# Designing a helical minibinder against a deazaflavin-dependent oxidoreductase

The site on this Actinomycetes deazaflavin-dependent oxidoreductase, a member of the nitroreductase family, poses a mixed chemical problem. Patches of lysine and arginine lie among aromatic and aliphatic side chains, and much of the surface is loop, with backbone groups available for hydrogen bonding. A binder has to meet charged, polar and oily groups with one fold.

Target sequence: MGKIDFLAYNKPIIEEFRANNGVVGGDYEGKPLALITTKGAKSGKDRVSPVSYINDGDRVVIAATNAGLDYHPQWFNNLQANPVLTVEVLGERYEARATELEGEERTRLWADLVASNKLLGRYESKTTRRIPVLVLERTVTSERRTA

Starting design, an 87-residue minibinder: MSESSSESEAEKFFEEILEPMEEIVREVAEIEDEEDRDDLIENLAQRASEKKEFVKEESIRSGNSASVLIQAIDRFLEAYLEERRRQ

The predicted pose of the binder on its target:
């Protein structure tokens, strides 16, 4: 147990999310939020990250904006090493597989993400990095729906 | 009378994140697990980058200067980038 626990900076967000059926107030008021759990690319340990999302049918769409920083977030690198992850949205928890979008589909869904959360557009304007956009599709074996 | 909610928000950011910056940099250097260290650095940089955008917007709206706070956030982000480079 380290003196500064990285999870401590996200811990209040994660705790509120899980206690409140995926709804987090404050800075996240009115903004759709998901938790994704990826496997660390080197360690294989679970890494939980809060991310903005939209729905596209049964798929969840996210983007690796990293708050406008000039490098990809670690969860994106983790997904490149292992594209299977856990997704939590609105009290649901299930296993999914991530696929990076390309072409016109990427363009359309990125526009939808920005329409849902304008901060994503501001983050894009702060960097020259091409922002990866990913779709998360439930695996057939993921049957854990809340009742 | 209070001047700006932007400055009060900035003061809270200073107290919570930037004021212990020397301690944070030292503790980051002591973290042995590379992935734990990288995640902490990344989360702190994300928070700083988000606050910088908020501070800029409030400065424009209120007409109050935020240049000192923005410079402090930039120094924090520079320290983060250097630490990320060290491995």
């Amino acid at each position: 147990m380290g003196k500064i626990d990285f999870l401590a900076y996200n811990k209040p967000i994660i705790e509120e999310f899980r206690a409140n059926n995926g709804v987090v107030g404050g800075d996240y008021e009115g903004k759709p939020l998901a938790l994704i759990t990826t496997k660390g690319a080197k360690s294989g340990k679970d890494r939980v990250s809060p991310v903005s999302y939209i729905n596209d049918g049964d798929r969840v769409v996210i983007a690796a904006t990293n708050a406008g920083l000039d490098y990809h977030p670690q969860w994106f690198n983790n997904l490149q090493a292992n594209p299977v992850l856990t997704v939590e949205v609105l009290g649901e928890r299930y296993e999914a597989r991530a696929t990076e979008l390309e072409g016109e589909e990427r363009t359309r869904l990125w526009a939808d993400l920005v329409a849902s959360n304008k901060l994503l557009g501001r983050y894009e304007s702060k960097t020259t990095r091409r922002i990866p956009v990913l779709v998360l599709e439930r695996t057939v074996t993921s049957e854990r729906r809340t009742a | 009378m209070s001047e700006s909610s932007s400055e009060s928000e900035a003061e809270k950011f200073f107290e919570e994140i930037l004021e212990p910056m020397e301690e944070i940099v030292r503790e980051v250097a002591e973290i042995e697990d590379e992935e734990d260290r990288d995640d902490l650095i990344e989360n702190l940089a994300q928070r700083a980058s988000e606050k910088k955008e908020f501070v800029k917007e409030e400065s424009i709206r209120s007409g109050n200067s935020a240049s000192v706070l923005i410079q402090a956030i930039d120094r924090f982000l520079e320290a983060y980038l250097e630490e990320r480079r060290r491995q």

All structures and outcomes here come from computational prediction, and none is an experimental measurement. Each variant is made from the working design, the best one up to that point, and is compared with it.

## The start of helix 2 and the flanking helices

E34D is predicted to be tolerated. Binder Glu34, at the start of helix 2, forms a salt bridge with target Lys42. Aspartate keeps the charge but is one methylene shorter, and it finds no lasting partner. The bridge therefore seems to contribute little. The working design keeps Glu34.

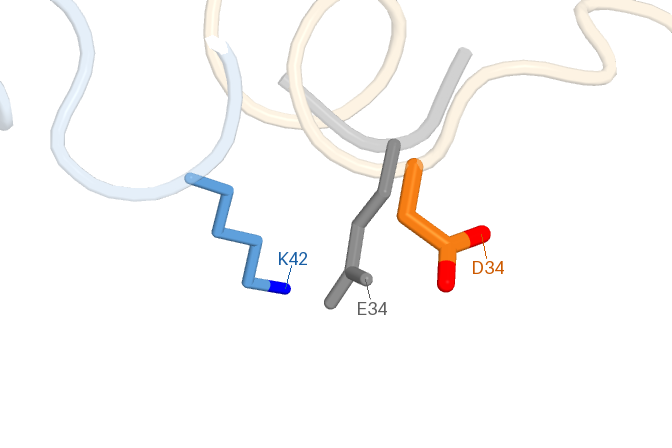
E34D beside target Lys42, with the old side chain in gray, the new one in orange and target residues in blue. Each close-up shows one of several predicted models, with close polar atoms joined by dashes; the text follows the consensus of the predictions, so the two can differ.

With N43A, the modelled interaction is about as strong as before. Binder Asn43 in helix 2 rests against target Phe6, whereas the small alanine only grazes target Asn10. Binder Glu42 gains contact with target Asn66, while binder Gln46 loses it. The salt bridge from binder Glu35 to target Arg47 also goes, as does the contact of binder Leu40 with target Tyr9. These shifts bring no net benefit, and Asn43 stays.

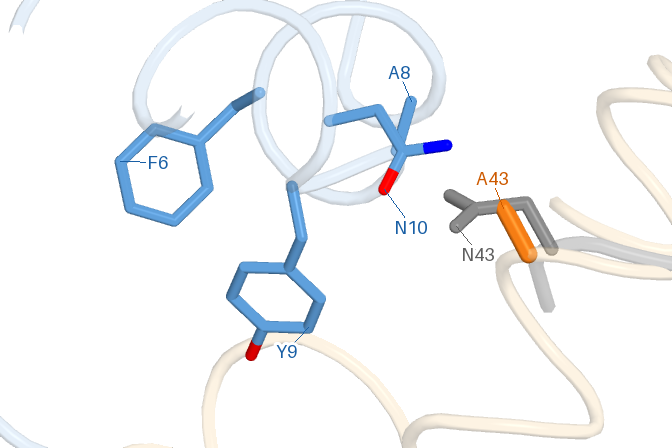
N43A with target Phe6, Ala8, Tyr9 and Asn10.

E27V+R84K is predicted to be tolerated as a pair. In helix 1, binder Glu27 lies against target Ile4 and hydrogen bonds to its backbone. Valine has no polar side-chain group and makes no steady contact. In helix 3, binder Lys84 leans on target Tyr71 as the arginine does, plausibly because both offer a long aliphatic stem. Binder Gln46 loses its packing against target Asn66. Neither substitution is carried forward.

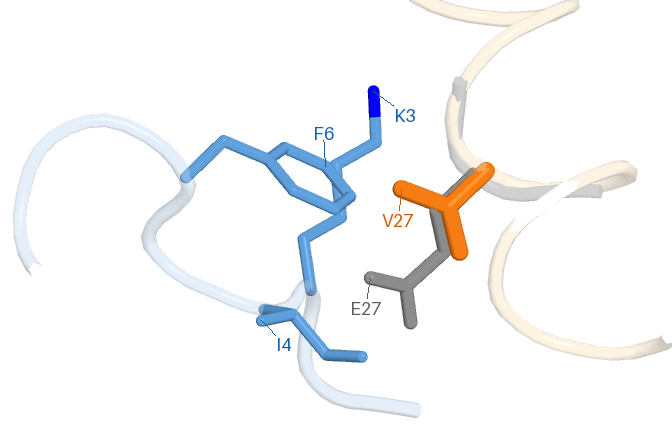
E27V with target Lys3, Ile4 and Phe6.

R47E, a charge reversal in helix 2, leaves the predicted strength essentially unchanged. In this design binder Arg47 only brushes target Tyr9, and glutamate does the same, which may be why the charge matters so little. The binder does shift on the target. Its Glu35 trades the salt bridge to target Arg47 for a backbone hydrogen bond, its Glu42 and Asn43 reach target Asn66 and Tyr9 respectively, and its Leu40 leaves target Ile4. The working design retains its arginine.

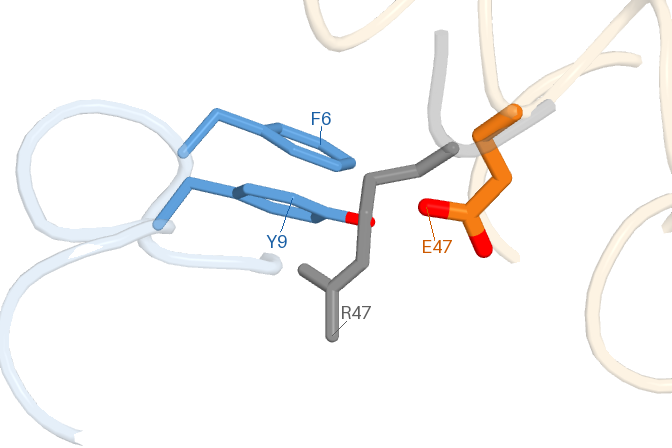
R47E with target Phe6 and Tyr9.

For D36E, the prediction is that the substitution is tolerated. Binder Asp36, early in helix 2, forms salt bridges with target Lys45 and Arg47, and the longer glutamate holds neither. The bridges from binder Glu34 to target Lys42 and from binder Glu35 to target Arg47 disappear too, along with the contact between binder Leu40 and target Ile4. Binder Asp39 newly lies against target Arg47. The contacts do not explain why so much loss costs so little. Asp36 remains.

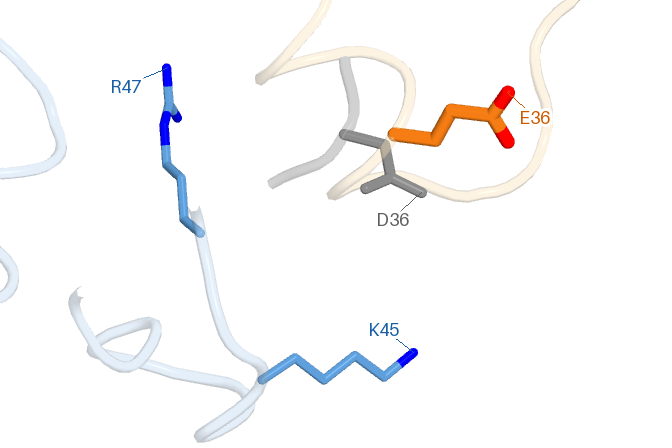
D36E with target Lys45 and Arg47.

## The central face of helix 2

Q46M+F54I is predicted to be advantageous. Binder Gln46 touches and hydrogen bonds to target Asn66. Methionine gives up that bond, but its flexible nonpolar chain covers both Asn66 and Ala67 of the same target loop. Further along helix 2, binder Phe54 has no steady contact, whereas the smaller, branched isoleucine meets target Asp27 and Leu119.

Elsewhere, binder Pro20 and Ile24 reach target Lys3, binder Glu35 loses its hydrogen bond to the backbone of target Ala41, and binder Glu58 comes near the like-charged target Asp27. Better nonpolar fit along the helix is a reasonable explanation for the gain, though the credit cannot be divided between the substitutions. Both enter the working design.

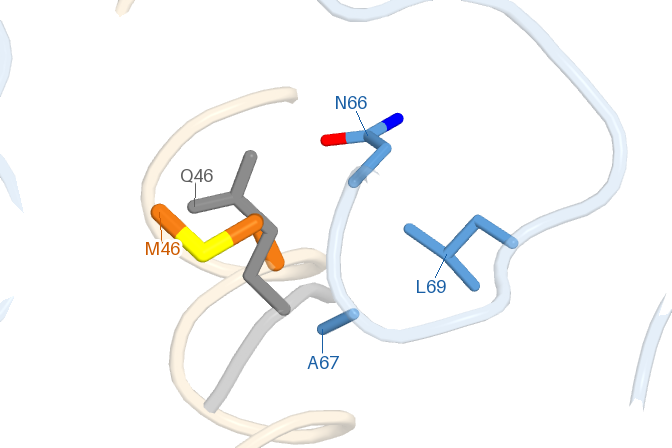
Q46M with target Asn66, Ala67 and Leu69.

D33A+R47D is predicted to be severely damaging. Binder Asp33, in the loop before helix 2, forms a salt bridge with target Lys45. Binder Arg47 is more engaged in this working design than at the start, hydrogen bonding to target Asn10 and Tyr28. With both replaced, the binder can no longer be placed reliably. Alanine cannot form a salt bridge, and aspartate lacks arginine's reach and hydrogen bond donors, so either loss could be responsible. The pair is discarded.

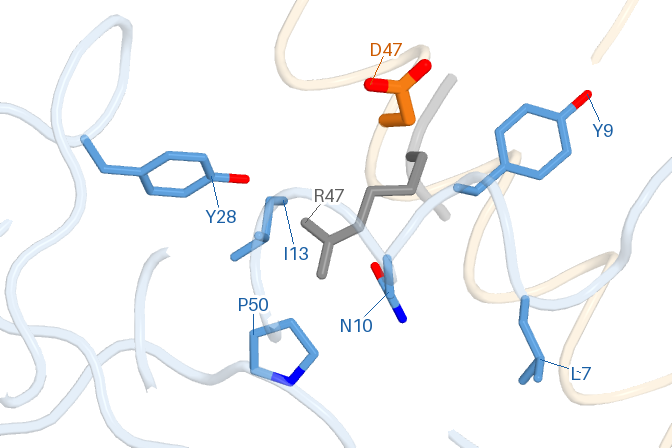
R47D with target Leu7, Tyr9, Asn10, Ile13, Tyr28 and Pro50.

S49P makes the modelled interaction far weaker. Binder Ser49 sits against target Ala67 and Leu69 and hydrogen bonds to the Ala67 backbone. The proline variant has no dependable bound arrangement. Proline lacks both the hydroxyl and the backbone NH that a helix needs, so it probably removes a polar anchor and distorts the middle of helix 2 at once. Ser49 is kept.

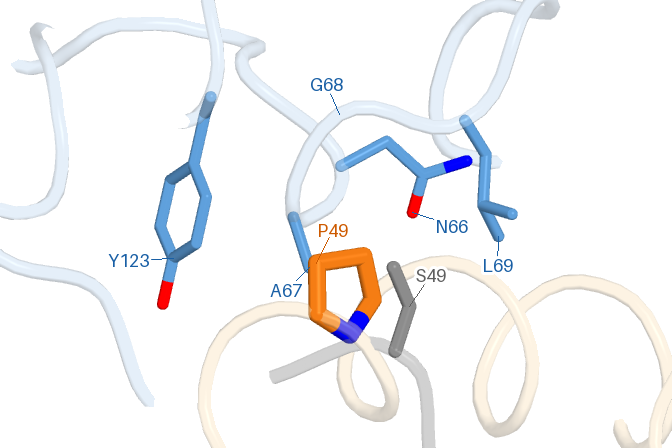
S49P, laid onto the earlier design's pose, with target Asn66, Ala67, Gly68, Leu69 and Tyr123.

E57D is predicted to be tolerated. Binder Glu57, toward the far end of helix 2, forms a salt bridge with target Arg122, and the shorter aspartate preserves it. Binder Glu53 adds packing and a backbone hydrogen bond with that arginine, the like-charged binder Lys56 is no longer close to it, and binder Leu40 gains target Leu7. Either acid appears able to serve here, and the working design stays with glutamate.

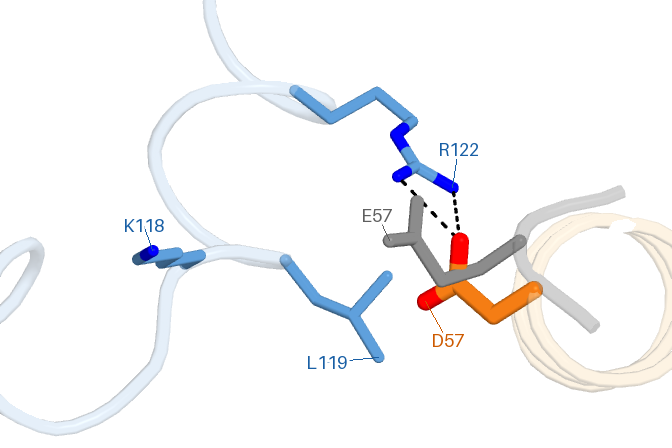
E57D with target Lys118, Leu119 and Arg122.

With E42Q, the modelled interaction gets stronger. Binder Glu42 in helix 2 touches target Tyr71, Pro73 and Gln74 and hydrogen bonds to the Gln74 backbone. Glutamine, similar in size but neutral, keeps only the Tyr71 contact. The contacts alone do not account for the gain. One possibility is that a carboxylate without a positive partner is more costly to shield from water than an amide. Gln42 joins the working design.

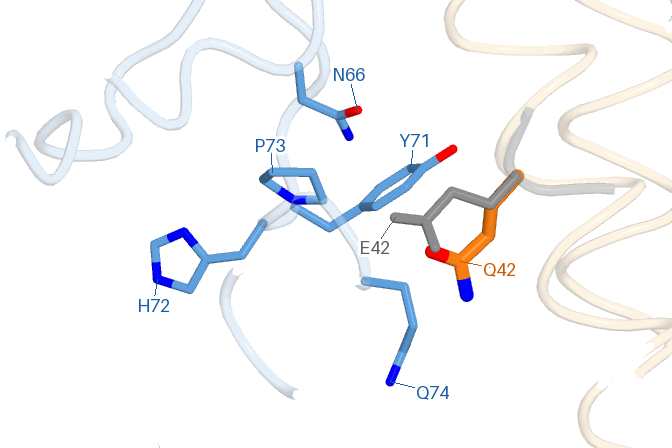
E42Q with target Asn66, Tyr71, His72, Pro73 and Gln74.

## The charged patches and the polar groups between them

E35W+A48K is predicted to be highly damaging. Binder Glu35 nestles against target Gly40, Ser43 and Arg47. It hydrogen bonds to the backbone of target Lys42 and Ser43 and to the Ser43 side chain, and forms a salt bridge with target Arg47. Binder Ala48, in the middle of helix 2, has no steady target contact. The variant yields no trustworthy complex. A bulky indole is an unlikely substitute for a carboxylate in such a polar niche, but the added lysine could also disturb the binder. Neither is adopted.

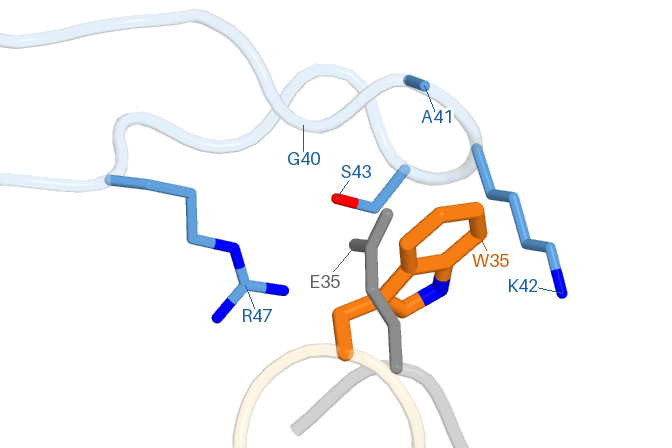
E35W, laid onto the earlier design's pose, with target Gly40, Ala41, Lys42, Ser43 and Arg47.

Under E57L, the modelled interaction becomes much weaker. Binder Glu57 now lies along target Lys118 and forms salt bridges with both Lys118 and Arg122. With leucine there, the binder's position on the target becomes uncertain. Since aspartate is tolerated in the previous working design, negative charge probably matters more than exact length at this position. Glu57 stays.

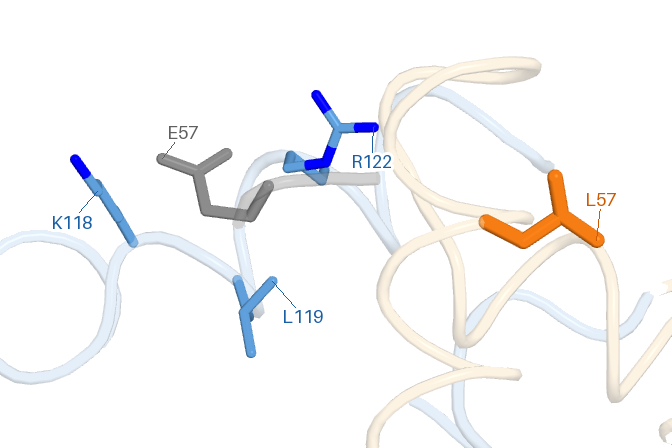
E57L, laid onto the earlier design's pose, with target Lys118, Leu119 and Arg122.

R47K is predicted to be very damaging. Binder Arg47 lies against target Ile13 and hydrogen bonds to target Tyr28. Lysine instead touches target Tyr9 and bonds to target Asn10, and binder Glu57 loses its bridge to target Lys118. Positive charge is evidently not enough, and the longer reach and flat guanidinium of arginine may be what suit this spot. The earlier tolerance of glutamate belongs to a design in which this arginine is hardly engaged, suggesting that its importance depends on how the helix sits. The lysine is not kept.

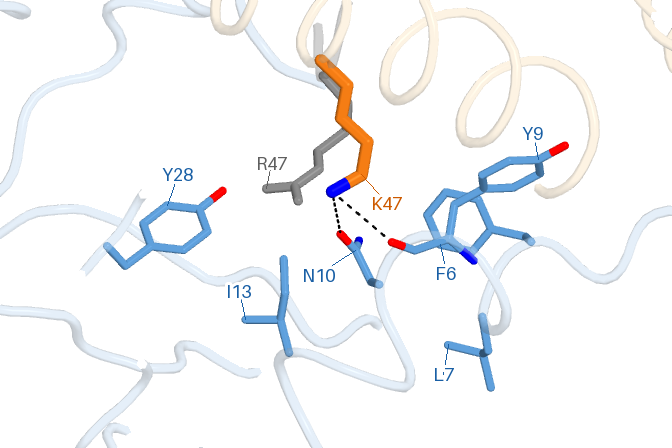
R47K with target Phe6, Leu7, Tyr9, Asn10, Ile13 and Tyr28.

D39E strengthens the modelled interaction. Binder Asp39 in helix 2 both touches target Arg47 and forms a salt bridge with it. Glutamate keeps the packing without the bridge. The new contacts appear elsewhere: binder Asn43 meets target Asn10, and binder Leu69 and Ile73 in helix 3 close on target Phe6. The longer acid, which also favors helix more than aspartate does, may let the bundle settle against that aromatic ring. Glu39 is carried into the working design.

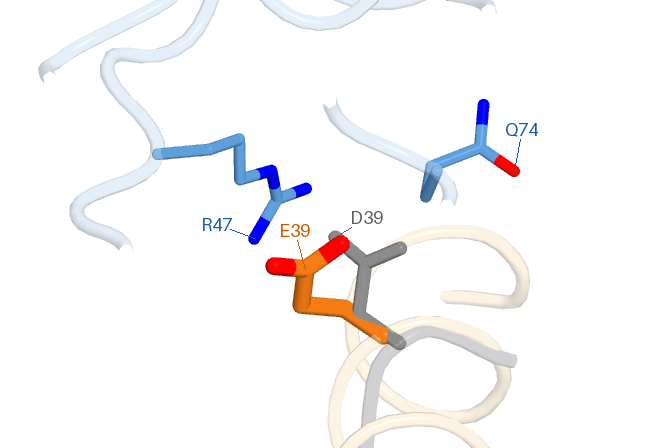
D39E with target Arg47 and Gln74.

S49A+R84L is predicted to be strongly damaging. Binder Ser49 hydrogen bonds to the backbone of target Ala67 and to target Lys126, and alanine retains only its contact with target Leu69. In helix 3, binder Leu84 fails to hold the contact that arginine makes with target Tyr71. Binder Pro20 leaves target Ile4, binder Asn43 leaves target Asn10, and binder Arg47 loses its bond to the backbone of target Pro50. Binder Lys56 also nears the like-charged target Lys126. A need for the serine hydroxyl would fit the proline result too, but this pair does not isolate it. Both original residues stay.

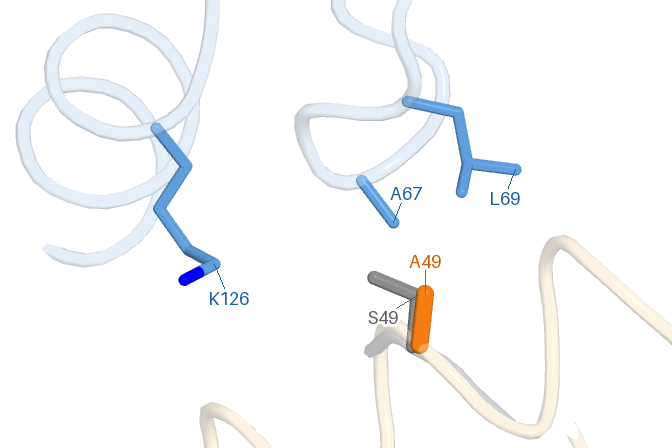
S49A with target Ala67, Leu69 and Lys126.

## The rim of the interface

With E19K, the modelled interaction is far weaker. Position 19 in binder helix 1 makes no steady target contact as either glutamate or lysine. Nevertheless, binder Arg47 loses its hydrogen bond to the backbone of target Pro50, binder Ser49 loses its bond to target Lys126, and binder Lys56 approaches that same lysine. No direct contact explains the drop, although the reversal might alter the binder's internal charge pairing or its attraction to a basic site. Glu19 is retained.

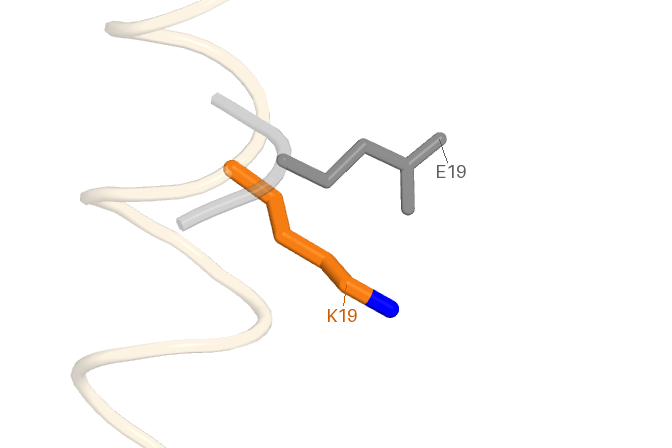
E19K, with no target residue close enough to be drawn.

K56E is predicted to be damaging. Binder Lys56 in helix 2 only skims target Arg122, while glutamate forms salt bridges with both Arg122 and Lys126 of the target. However, binder Asn43 loses target Asn10, and binder Arg47 loses both its contact with target Ala8 and its bond to the target Pro50 backbone. The new bridges may draw the helix away from a better fit at its center. The working design keeps Lys56.

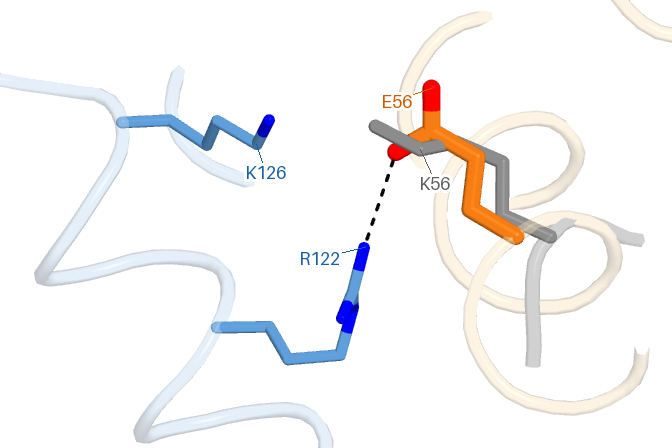
K56E with target Arg122 and Lys126.

R61E weakens the modelled interaction. Neither arginine nor glutamate at this late position in binder helix 2 holds a steady contact with the target. Binder Pro20, Asn43 and Arg47 lose their packing against target Ile4, Asn10 and Ala8 respectively, so the effect appears indirect and its cause is unclear. Taken with E19K and K56E, it shows that charge reversal in either direction can be predicted to do harm. Arg61 remains.

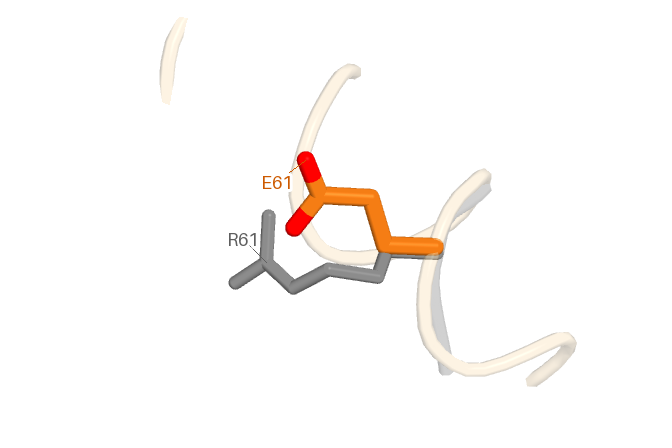
R61E, with no target residue near enough to be shown.

## The resulting interface

The best design overall carries D39E+E42Q+Q46M+F54I, all in helix 2. Its modelled interaction is far stronger than that of the starting design, and its interface is predicted with confidence.

Final sequence: MSESSSESEAEKFFEEILEPMEEIVREVAEIEDEEDRDELIQNLAMRASEKKEIVKEESIRSGNSASVLIQAIDRFLEAYLEERRRQ

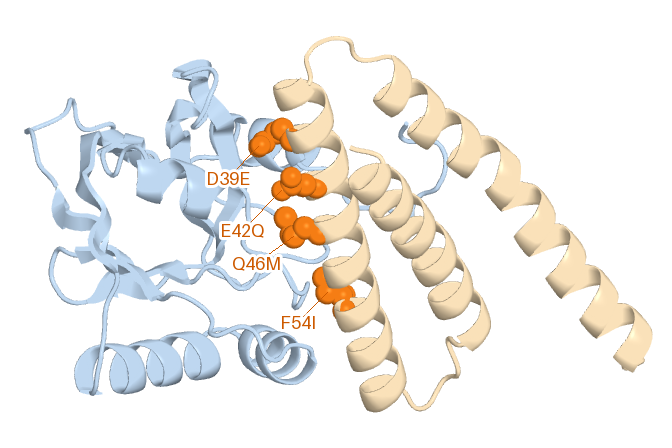
The whole final complex, with the target in pale blue, the binder in pale orange and the side chains that differ from the start as orange spheres.

The predictions favor a long central helix with acidic groups toward both ends. At one end, binder Glu35 fits the backbone and polar side chains around target Lys42, Ser43 and Arg47, supported by binder Asp33 and Asp36. At the other, binder Glu53 and Glu57 face target Lys118, Arg122 and Lys126. Position 57 appears to need an acid, whereas the individual bridges at positions 34 and 36 look dispensable in the starting design.

Between these patches, the predictions favor arginine at binder position 47, reaching target Asn10, Tyr28 and the Pro50 backbone, and a small hydroxyl side chain at 49 beside target Ala67. They prefer glutamate to aspartate at 39, neutral glutamine at 42, and the nonpolar pairing of methionine at 46 with isoleucine at 54. Hydrophobic Leu69, Ile73 and Phe76 on binder helix 3 cover target Phe6, and a long basic side chain at 84 maintains contact with target Tyr71.

The predictions disfavor proline at binder position 49, lysine at 47, leucine at 57 and charge reversals at 19, 56 and 61. Tryptophan at 35 is also suspect, though it appears only in a pair. An added salt bridge is no assurance of a predicted gain here, especially when the central contacts of helix 2 loosen along with it.